Antibody Fv variants against NADH dehydrogenase [ubiquinone] 1 alpha subcomplex assembly factor 3

Target, from Betaproteobacteria: MKFHLIQSDNKNLITGYDLNWVEVNQTRHESSLIMTSDRLFPEWSVKTINDIKENSFEAIESLDIEIILLGTGNTQQHLEPRLLEYFSKKNIAIESMSNQSACRTYNILANEERKVLLALML

Starting Fv: VH: QVQLVQSGAEVKKPGASVKVSCKAFGYTSTFATIHWVRQAPGQGLEWVGWISLDDGDTNYAQKFQGRVTMTRDTSISTAYMELSRLRSDDTAVYYCARRELLKYYLSIWGQGTMVTVSS VL: DIQMTQSPSSVSASVGDRVTIACRASESIYYFLNWYQQRPGKAPQLLIYAADKLFSGVPSRFSGSGSGTDFTLTINSLQPEDFATYYCQQFAGYALTFGGGTKLEIK

Predicted starting complex, target first:
Amino acid sequence: MKFHLIQSDNKNLITGYDLNWVEVNQTRHESSLIMTSDRLFPEWSVKTINDIKENSFEAIESLDIEIILLGTGNTQQHLEPRLLEYFSKKNIAIESMSNQSACRTYNILANEERKVLLALML
Amino acid sequence: QVQLVQSGAEVKKPGASVKVSCKAFGYTSTFATIHWVRQAPGQGLEWVGWISLDDGDTNYAQKFQGRVTMTRDTSISTAYMELSRLRSDDTAVYYCARRELLKYYLSIWGQGTMVTVSS
Amino acid sequence: DIQMTQSPSSVSASVGDRVTIACRASESIYYFLNWYQQRPGKAPQLLIYAADKLFSGVPSRFSGSGSGTDFTLTINSLQPEDFATYYCQQFAGYALTFGGGTKLEIK
Repeated sequence: MKFHLIQSDNKNLITGYDLNWVEVNQTRHESSLIMTSDRLFPEWSVKTINDIKENSFEAIESLDIEIILLGTGNTQQHLEPRLLEYFSKKNIAIESMSNQSACRTYNILANEERKVLLALML
Repeated sequence: QVQLVQSGAEVKKPGASVKVSCKAFGYTSTFATIHWVRQAPGQGLEWVGWISLDDGDTNYAQKFQGRVTMTRDTSISTAYMELSRLRSDDTAVYYCARRELLKYYLSIWGQGTMVTVSS
Repeated sequence: DIQMTQSPSSVSASVGDRVTIACRASESIYYFLNWYQQRPGKAPQLLIYAADKLFSGVPSRFSGSGSGTDFTLTINSLQPEDFATYYCQQFAGYALTFGGGTKLEIK
């Protein structure tokens, strides 16, 4: 699916997606990634929910984030409560959903200037 | 502000199916899930499952796997729960409840739909 | 599934009393525990979320505490409208589960 969004200068936005890829500012990515409106971390090591470890989010520890949208692939996968608690202690809300829902939700929240991070498992 | 209105009471025979609707009124977004919770007469609350309003993804309690189907029609702001191969112990009030994005609680509930299964 | 055990199953009390209701989870649910009130013939209503946070519009005589596996709901200075059934509910596991309920009756 491709979005026809009004492009915002200096923002990372999702411009398309499919089962095995995502498009960030019209550039295609086929591997798991993390992104915010001004950062892109391609080649994230997490491919499935079971790959998540304590250090899976080390690259974002210094970022000013309020919300994490975790795309878990084609369907929503349940988050372990340990992960929910870990981020809650940092005042970060985290929600798991399908990649498609995460992409749509991210663009809305990013355009509302929320401090949102998108993490996609591809 | 957001209200959930459910379809009316149903009387069914064992072996039949029932489909309960849950229509949202007021401002709503599709970034929410609808949960279904039932309550047999004089008993506690039992979770049946949820459906994502955004993409229709579902999650069912193991007890209902294979007998329950949840669907939604975003054009009319309505979610559905269908329960098949009804048994007398499926007699209950069935509630829908809306969970908003990033909220880990059920704050908006429908009025309930009584489903009676009797021969 | 995470089992939720509520106690007592019923309690008789008078207006003005303090009532405490317990809820225990079969494994740690951290603070992902909600409390609901259900009046006869009505849908459940949220009282407390995240173990100890009061939902909007709920009177301050209600409070929650606990984390991990052991939680309590306390009602201070019981009012006539508080005679209802109370349920705890965990939001940590794959499946949501409720406690068995505590019916609060007029003595």

The starting light chain meets the target's loop residue His78 and a largely helical stretch from Pro81 to Ser88. The heavy chain covers Thr75 and Gln76 in the loop, the strand around Glu95 and a helical face from Ser101 to Ile108. Numbering is sequential along each chain and follows no antibody scheme. All structures and outcomes here are computed predictions, untested by experiment.

1. Light-chain Y30G removes a CDR-L1 ring that lies against target Pro81, Arg82 and Glu85. The change is predicted to be about neutral for binding, and the starting design remains the incumbent. Gly30 only grazes Glu85, while the light-chain Gly93 backbone gains a hydrogen bond to target His78, which may offset the lost packing.

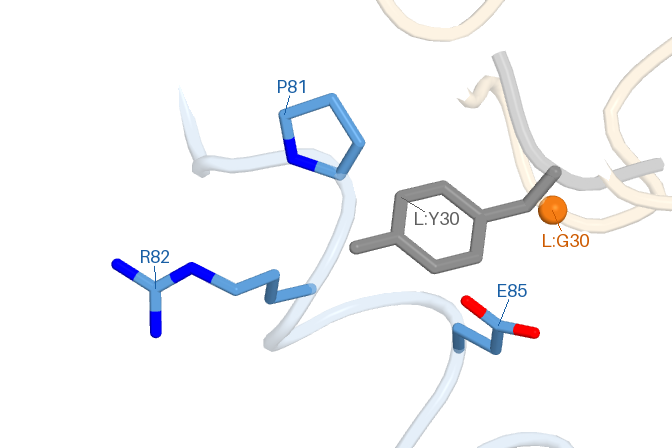
Light-chain Y30G, with the old side chain in gray, the new residue in orange and target Pro81, Arg82 and Glu85 in blue. Throughout, dashed lines are the polar contacts of just the one model drawn; the discussion ignores those that don't recur across predictions.

2. Heavy-chain D55H replaces a CDR-H2 aspartate that hydrogen-bonds to target Ser98 and Ser101. This variant is expected to hold the target less well than the incumbent. His55 keeps both bonds, but heavy-chain Asp57 loses its contacts with target Thr75 and Gln76, suggesting that the larger ring displaces its neighbour.

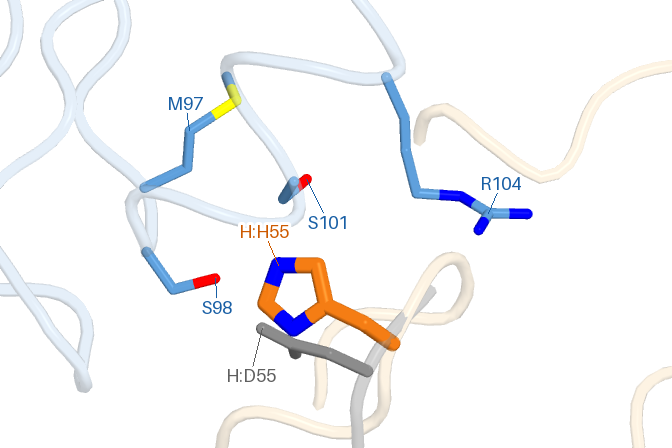
Heavy-chain D55H beside target Met97, Ser98, Ser101 and Arg104.

3. Heavy-chain D54Q+D57N neutralizes two CDR-H2 acids. Asp54 hydrogen-bonds to target Ser101 and forms a salt bridge with Arg104, while Asp57 rests on target Thr75 and bonds to the Gln76 backbone. With both mutations applied, modelled binding weakens. Gln54 merely leans on Ser101, and Asn57 makes only glancing contacts. The lost polar bonds probably matter, though neither mutation can be blamed alone.

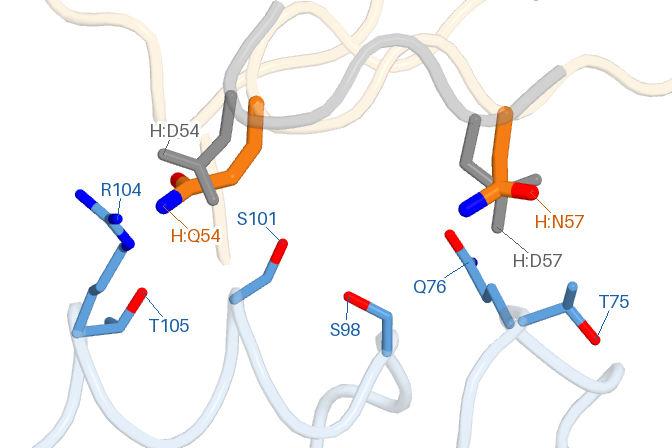
Heavy-chain D54Q+D57N with target Thr75, Gln76, Ser101 and Arg104.

4. Heavy-chain F31L shrinks a CDR-H1 side chain that sits against target Arg104, Thr105 and Ile108. The mutation is expected to strengthen the complex and is carried forward. Leu31 keeps Thr105 and Ile108 but leaves Arg104. A smaller aliphatic group may fit this helical face more comfortably than a rigid ring.

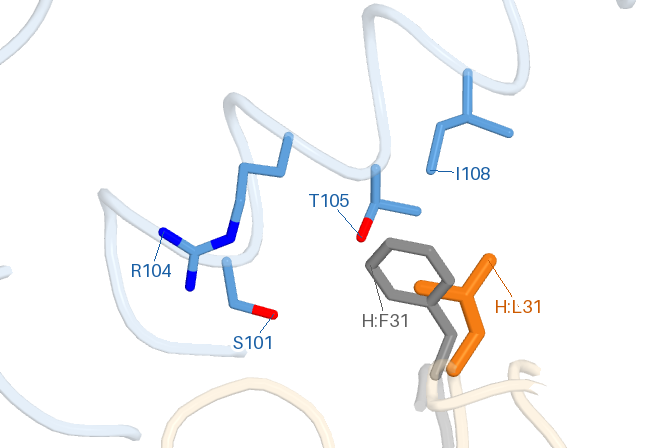
Heavy-chain F31L against target Arg104, Thr105 and Ile108.

5. Light-chain Y30K puts a positive charge in place of the ring covering target Pro81, Arg82 and Glu85. Predicted binding is far down against the incumbent. The variant cannot be placed reliably on the target, so its contacts are unknown. Since glycine is tolerated, the likelier problem is something lysine adds, perhaps repulsion from Arg82.

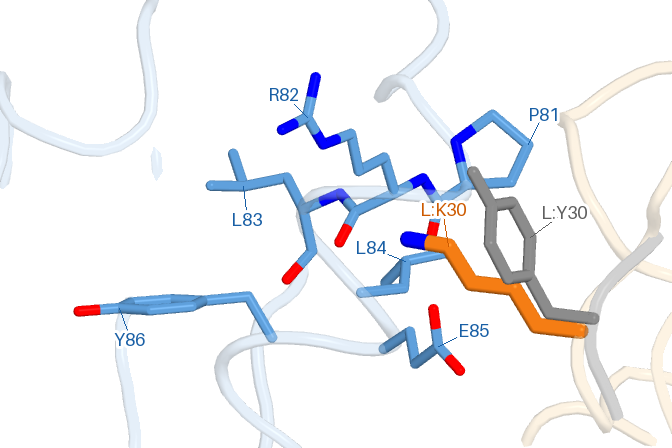
Light-chain Y30K, laid onto the earlier design's pose, near target Pro81, Arg82 and Glu85.

6. Heavy-chain D55Q + light-chain F32W alters an aspartate bonded to target Ser98 and a CDR-L1 ring lying on target Leu84 and Glu85. The result is predicted to be a poorer binder than the incumbent. Gln55 rests against target Gln100, Ser101 and Arg104, and Trp32 against Leu84 and Ser88. Heavy-chain Asp54 loses its Ser101 bond, while heavy-chain Asp57 leaves Thr75 and Gln76 for Ser98 and Ser101. This rearrangement may be the cost, but the two mutations are not separated.

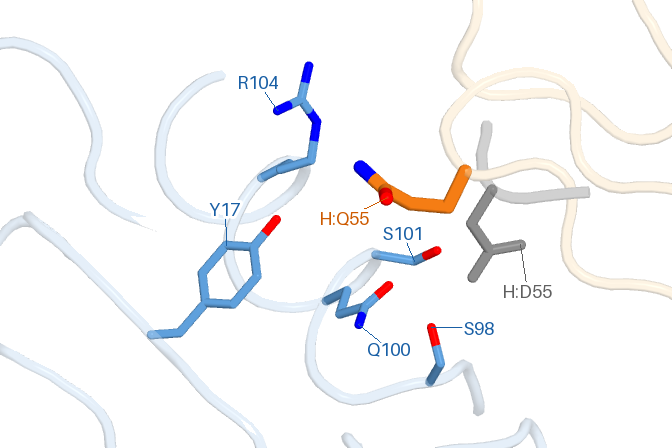
Heavy-chain D55Q among target Ser98, Gln100, Ser101 and Arg104.

7. Light-chain A92L enlarges a CDR-L3 alanine that touches target Pro81 and hydrogen-bonds through its backbone to His78. The change is predicted to hurt binding severely. Leu92 still meets Pro81, but the His78 bond disappears. Heavy-chain Asp57 also loses target Thr75 and Gln76, and light-chain Tyr30 loses target Arg82, as though the added bulk wedges the surfaces apart.

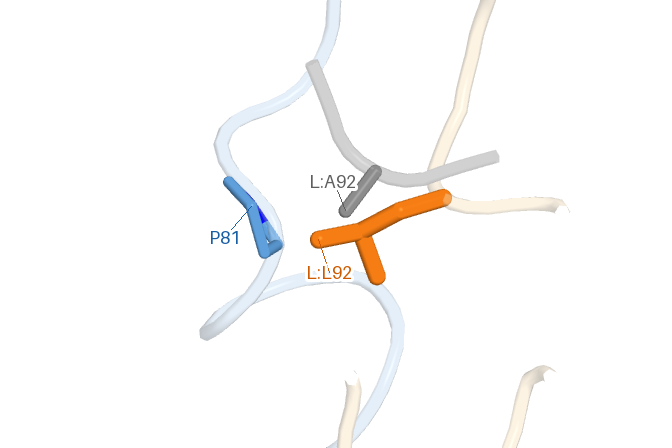
Light-chain A92L next to target Pro81.

8. Light-chain Y30R+Y94L replaces the tyrosine on target Pro81, Arg82 and Glu85, along with a CDR-L3 tyrosine on target His78. This variant is expected to stick far less well than the incumbent. No dependable binding geometry emerges. The parallel with Y30K suggests that a long cationic side chain suits position 30 poorly, although Y94L may contribute.

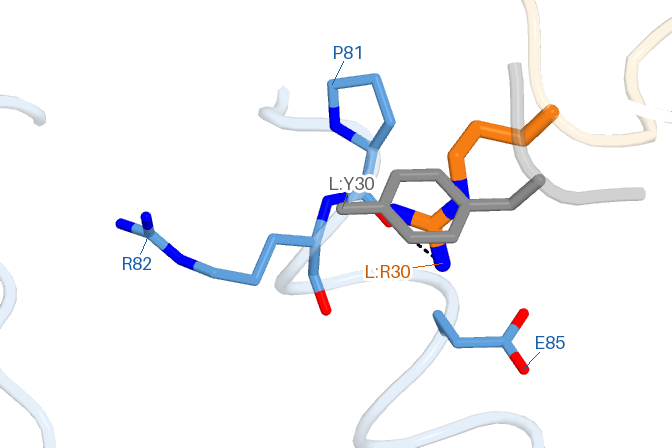
Light-chain Y30R with target Pro81, Arg82 and Glu85.

9. Heavy-chain L101K adds a charge in CDR-H3, where leucine lies against target Glu95. Computed binding is roughly flat, and the incumbent stays. Lys101 keeps that contact and hydrogen-bonds to target Ser101, but heavy-chain Asp54 loses its salt bridge to target Arg104. The gain and loss plausibly cancel.

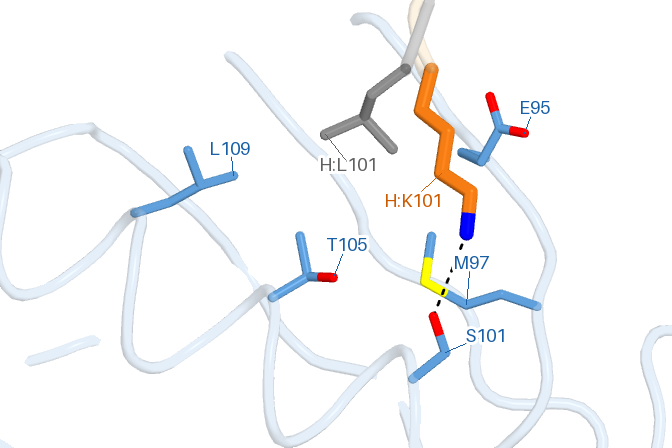
Heavy-chain L101K near target Glu95, Ser101 and Thr105.

10. Heavy-chain D55R + light-chain F32N reverses the charge bonded to target Ser98 and removes the ring on target Leu84 and Glu85. The prediction is a far poorer binder than the incumbent. Its position on the target is too uncertain to show contacts. Repulsion from target Arg104 and lost hydrophobic cover over Leu84 are both possible causes.

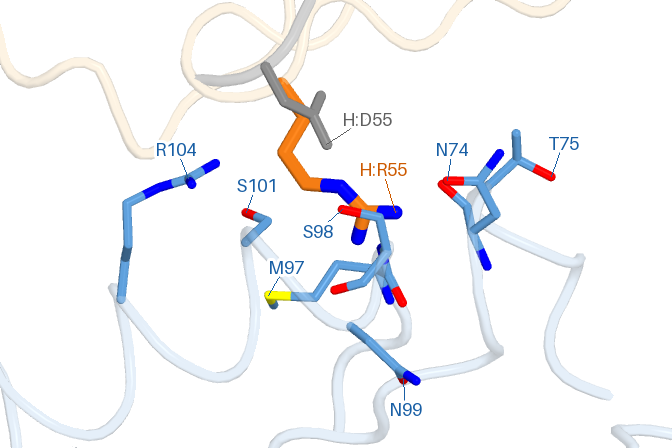
Heavy-chain D55R, laid onto the earlier design's pose, near target Ser98, Ser101 and Arg104.

11. Light-chain Y94S trades the ring against target His78 for a small polar side chain. With this mutation, modelled binding strengthens, and the variant becomes the incumbent. Ser94 still touches His78, and heavy-chain Leu102 gains contact with target Ile94. Removing bulk may let the Fv settle better against the strand.

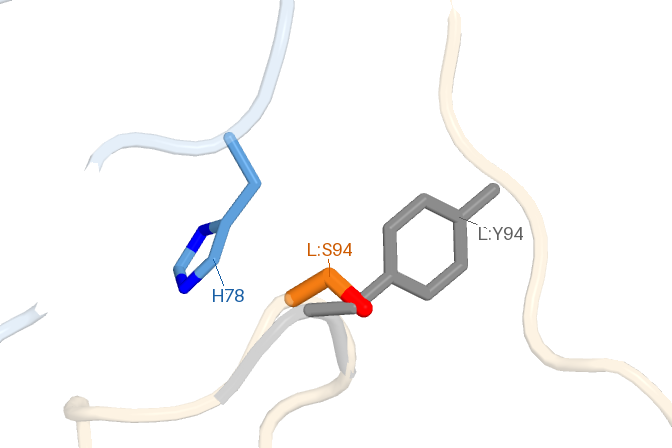
Light-chain Y94S beside target His78.

12. Heavy-chain W50Y changes the CDR-H2 tryptophan resting on target Gln76. The mutation is expected to weaken the complex. Tyr50 hydrogen-bonds to Gln76, but heavy-chain Asp57 loses target Thr75, and light-chain Tyr31 and Phe32 lose target Glu85 and Pro81 respectively. The broad indole seems to support the interface in a way the new bond cannot replace.

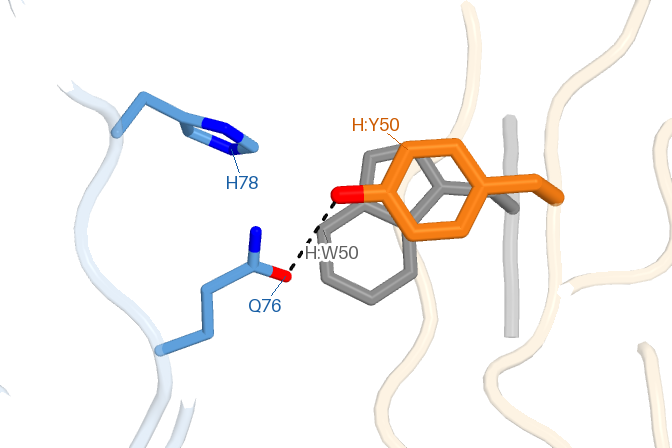
Heavy-chain W50Y with target Gln76 and His78.

13. Light-chain Y31K+F91Y changes a CDR-L1 tyrosine that touches target Glu85 and hydrogen-bonds to Ser88, plus a CDR-L3 phenylalanine with no lasting target contact. The variant is predicted to be a better binder than the incumbent, and both mutations are kept. Lys31 has no persistent partner, and Tyr91 only brushes target His78. Light-chain Tyr30 gains target Lys89 and Phe32 gains Ser88, while heavy-chain Leu31 and Leu102 shed some packing. These shifts do not clearly explain the gain, and neither mutation can be credited alone.

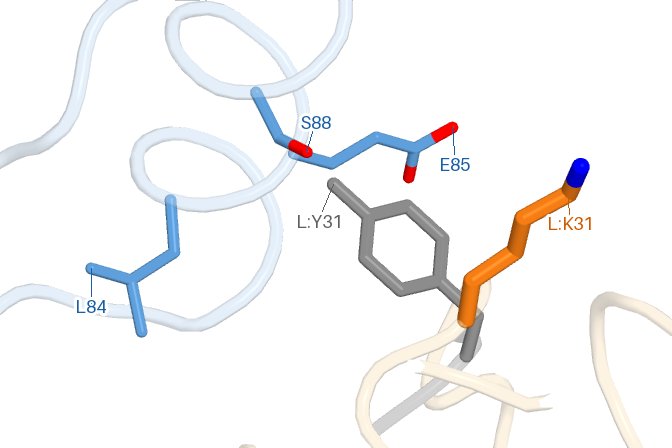
Light-chain Y31K near target Leu84, Glu85 and Ser88.

14. Heavy-chain W50K+R99N replaces the indole on target Gln76 and the CDR-H3 arginine that forms a salt bridge with target Glu95. The change is predicted to hurt binding relative to the incumbent. Lys50 scarcely reaches Gln76, Asn99 makes no stable contact, and heavy-chain Leu101 loses target Thr105. Lost packing, the lost charge pair or both could be responsible.

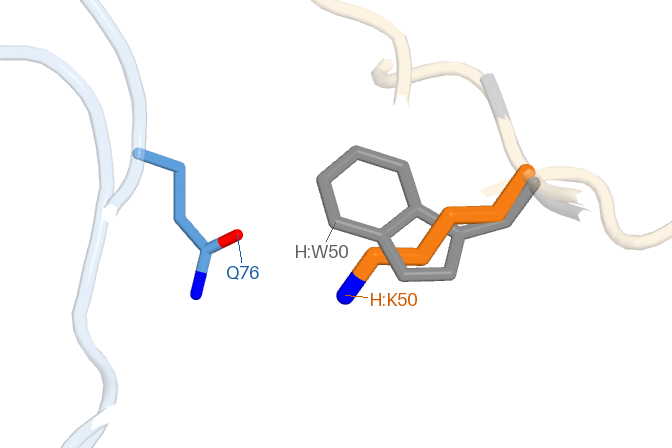
Heavy-chain W50K beside target Gln76.

The best design overall carries heavy-chain F31L and light-chain Y31K+F91Y+Y94S. It is predicted to bind far better than the start, with a confidently modelled interface.

Final Fv: VH: QVQLVQSGAEVKKPGASVKVSCKAFGYTSTLATIHWVRQAPGQGLEWVGWISLDDGDTNYAQKFQGRVTMTRDTSISTAYMELSRLRSDDTAVYYCARRELLKYYLSIWGQGTMVTVSS VL: DIQMTQSPSSVSASVGDRVTIACRASESIYKFLNWYQQRPGKAPQLLIYAADKLFSGVPSRFSGSGSGTDFTLTINSLQPEDFATYYCQQYAGSALTFGGGTKLEIK

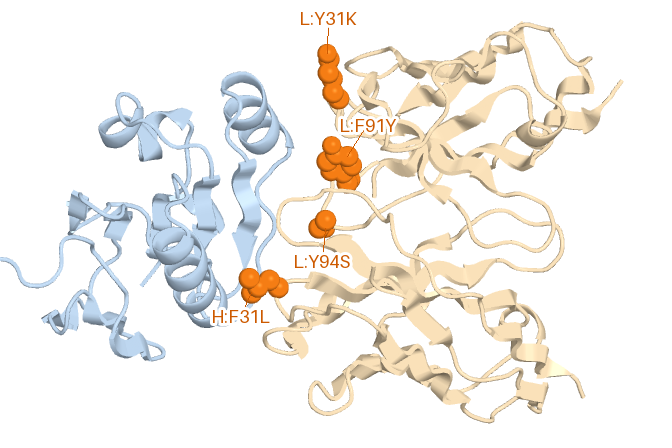
The final complex, with the target in pale blue, the Fv in pale orange and side chains that differ from the start as orange spheres.

On the heavy chain, the predictions favor short acids at 54, 55 and 57, serving target Arg104, Ser101, Ser98 and the Gln76 backbone. They also favor Trp50 on Gln76 and leucine over phenylalanine at 31, against target Ile108. CDR-H3 holds the target strand through the Arg99 salt bridge to Glu95, altered only in a paired variant, and through hydrogen bonds from Leu102 and Tyr104, which are never varied.

On the light chain, they favor small residues near target His78 and Pro81, namely Ala92 and Ser94, along with the Lys31 and Tyr91 pair. Tyr30 and Phe32 cover the helix around target Glu85, although glycine is tolerated at 30 in the starting design. The predictions argue against long cationic side chains at light-chain 30, bulk at light-chain 92 and mutations that disturb the CDR-H2 hydrogen bonds.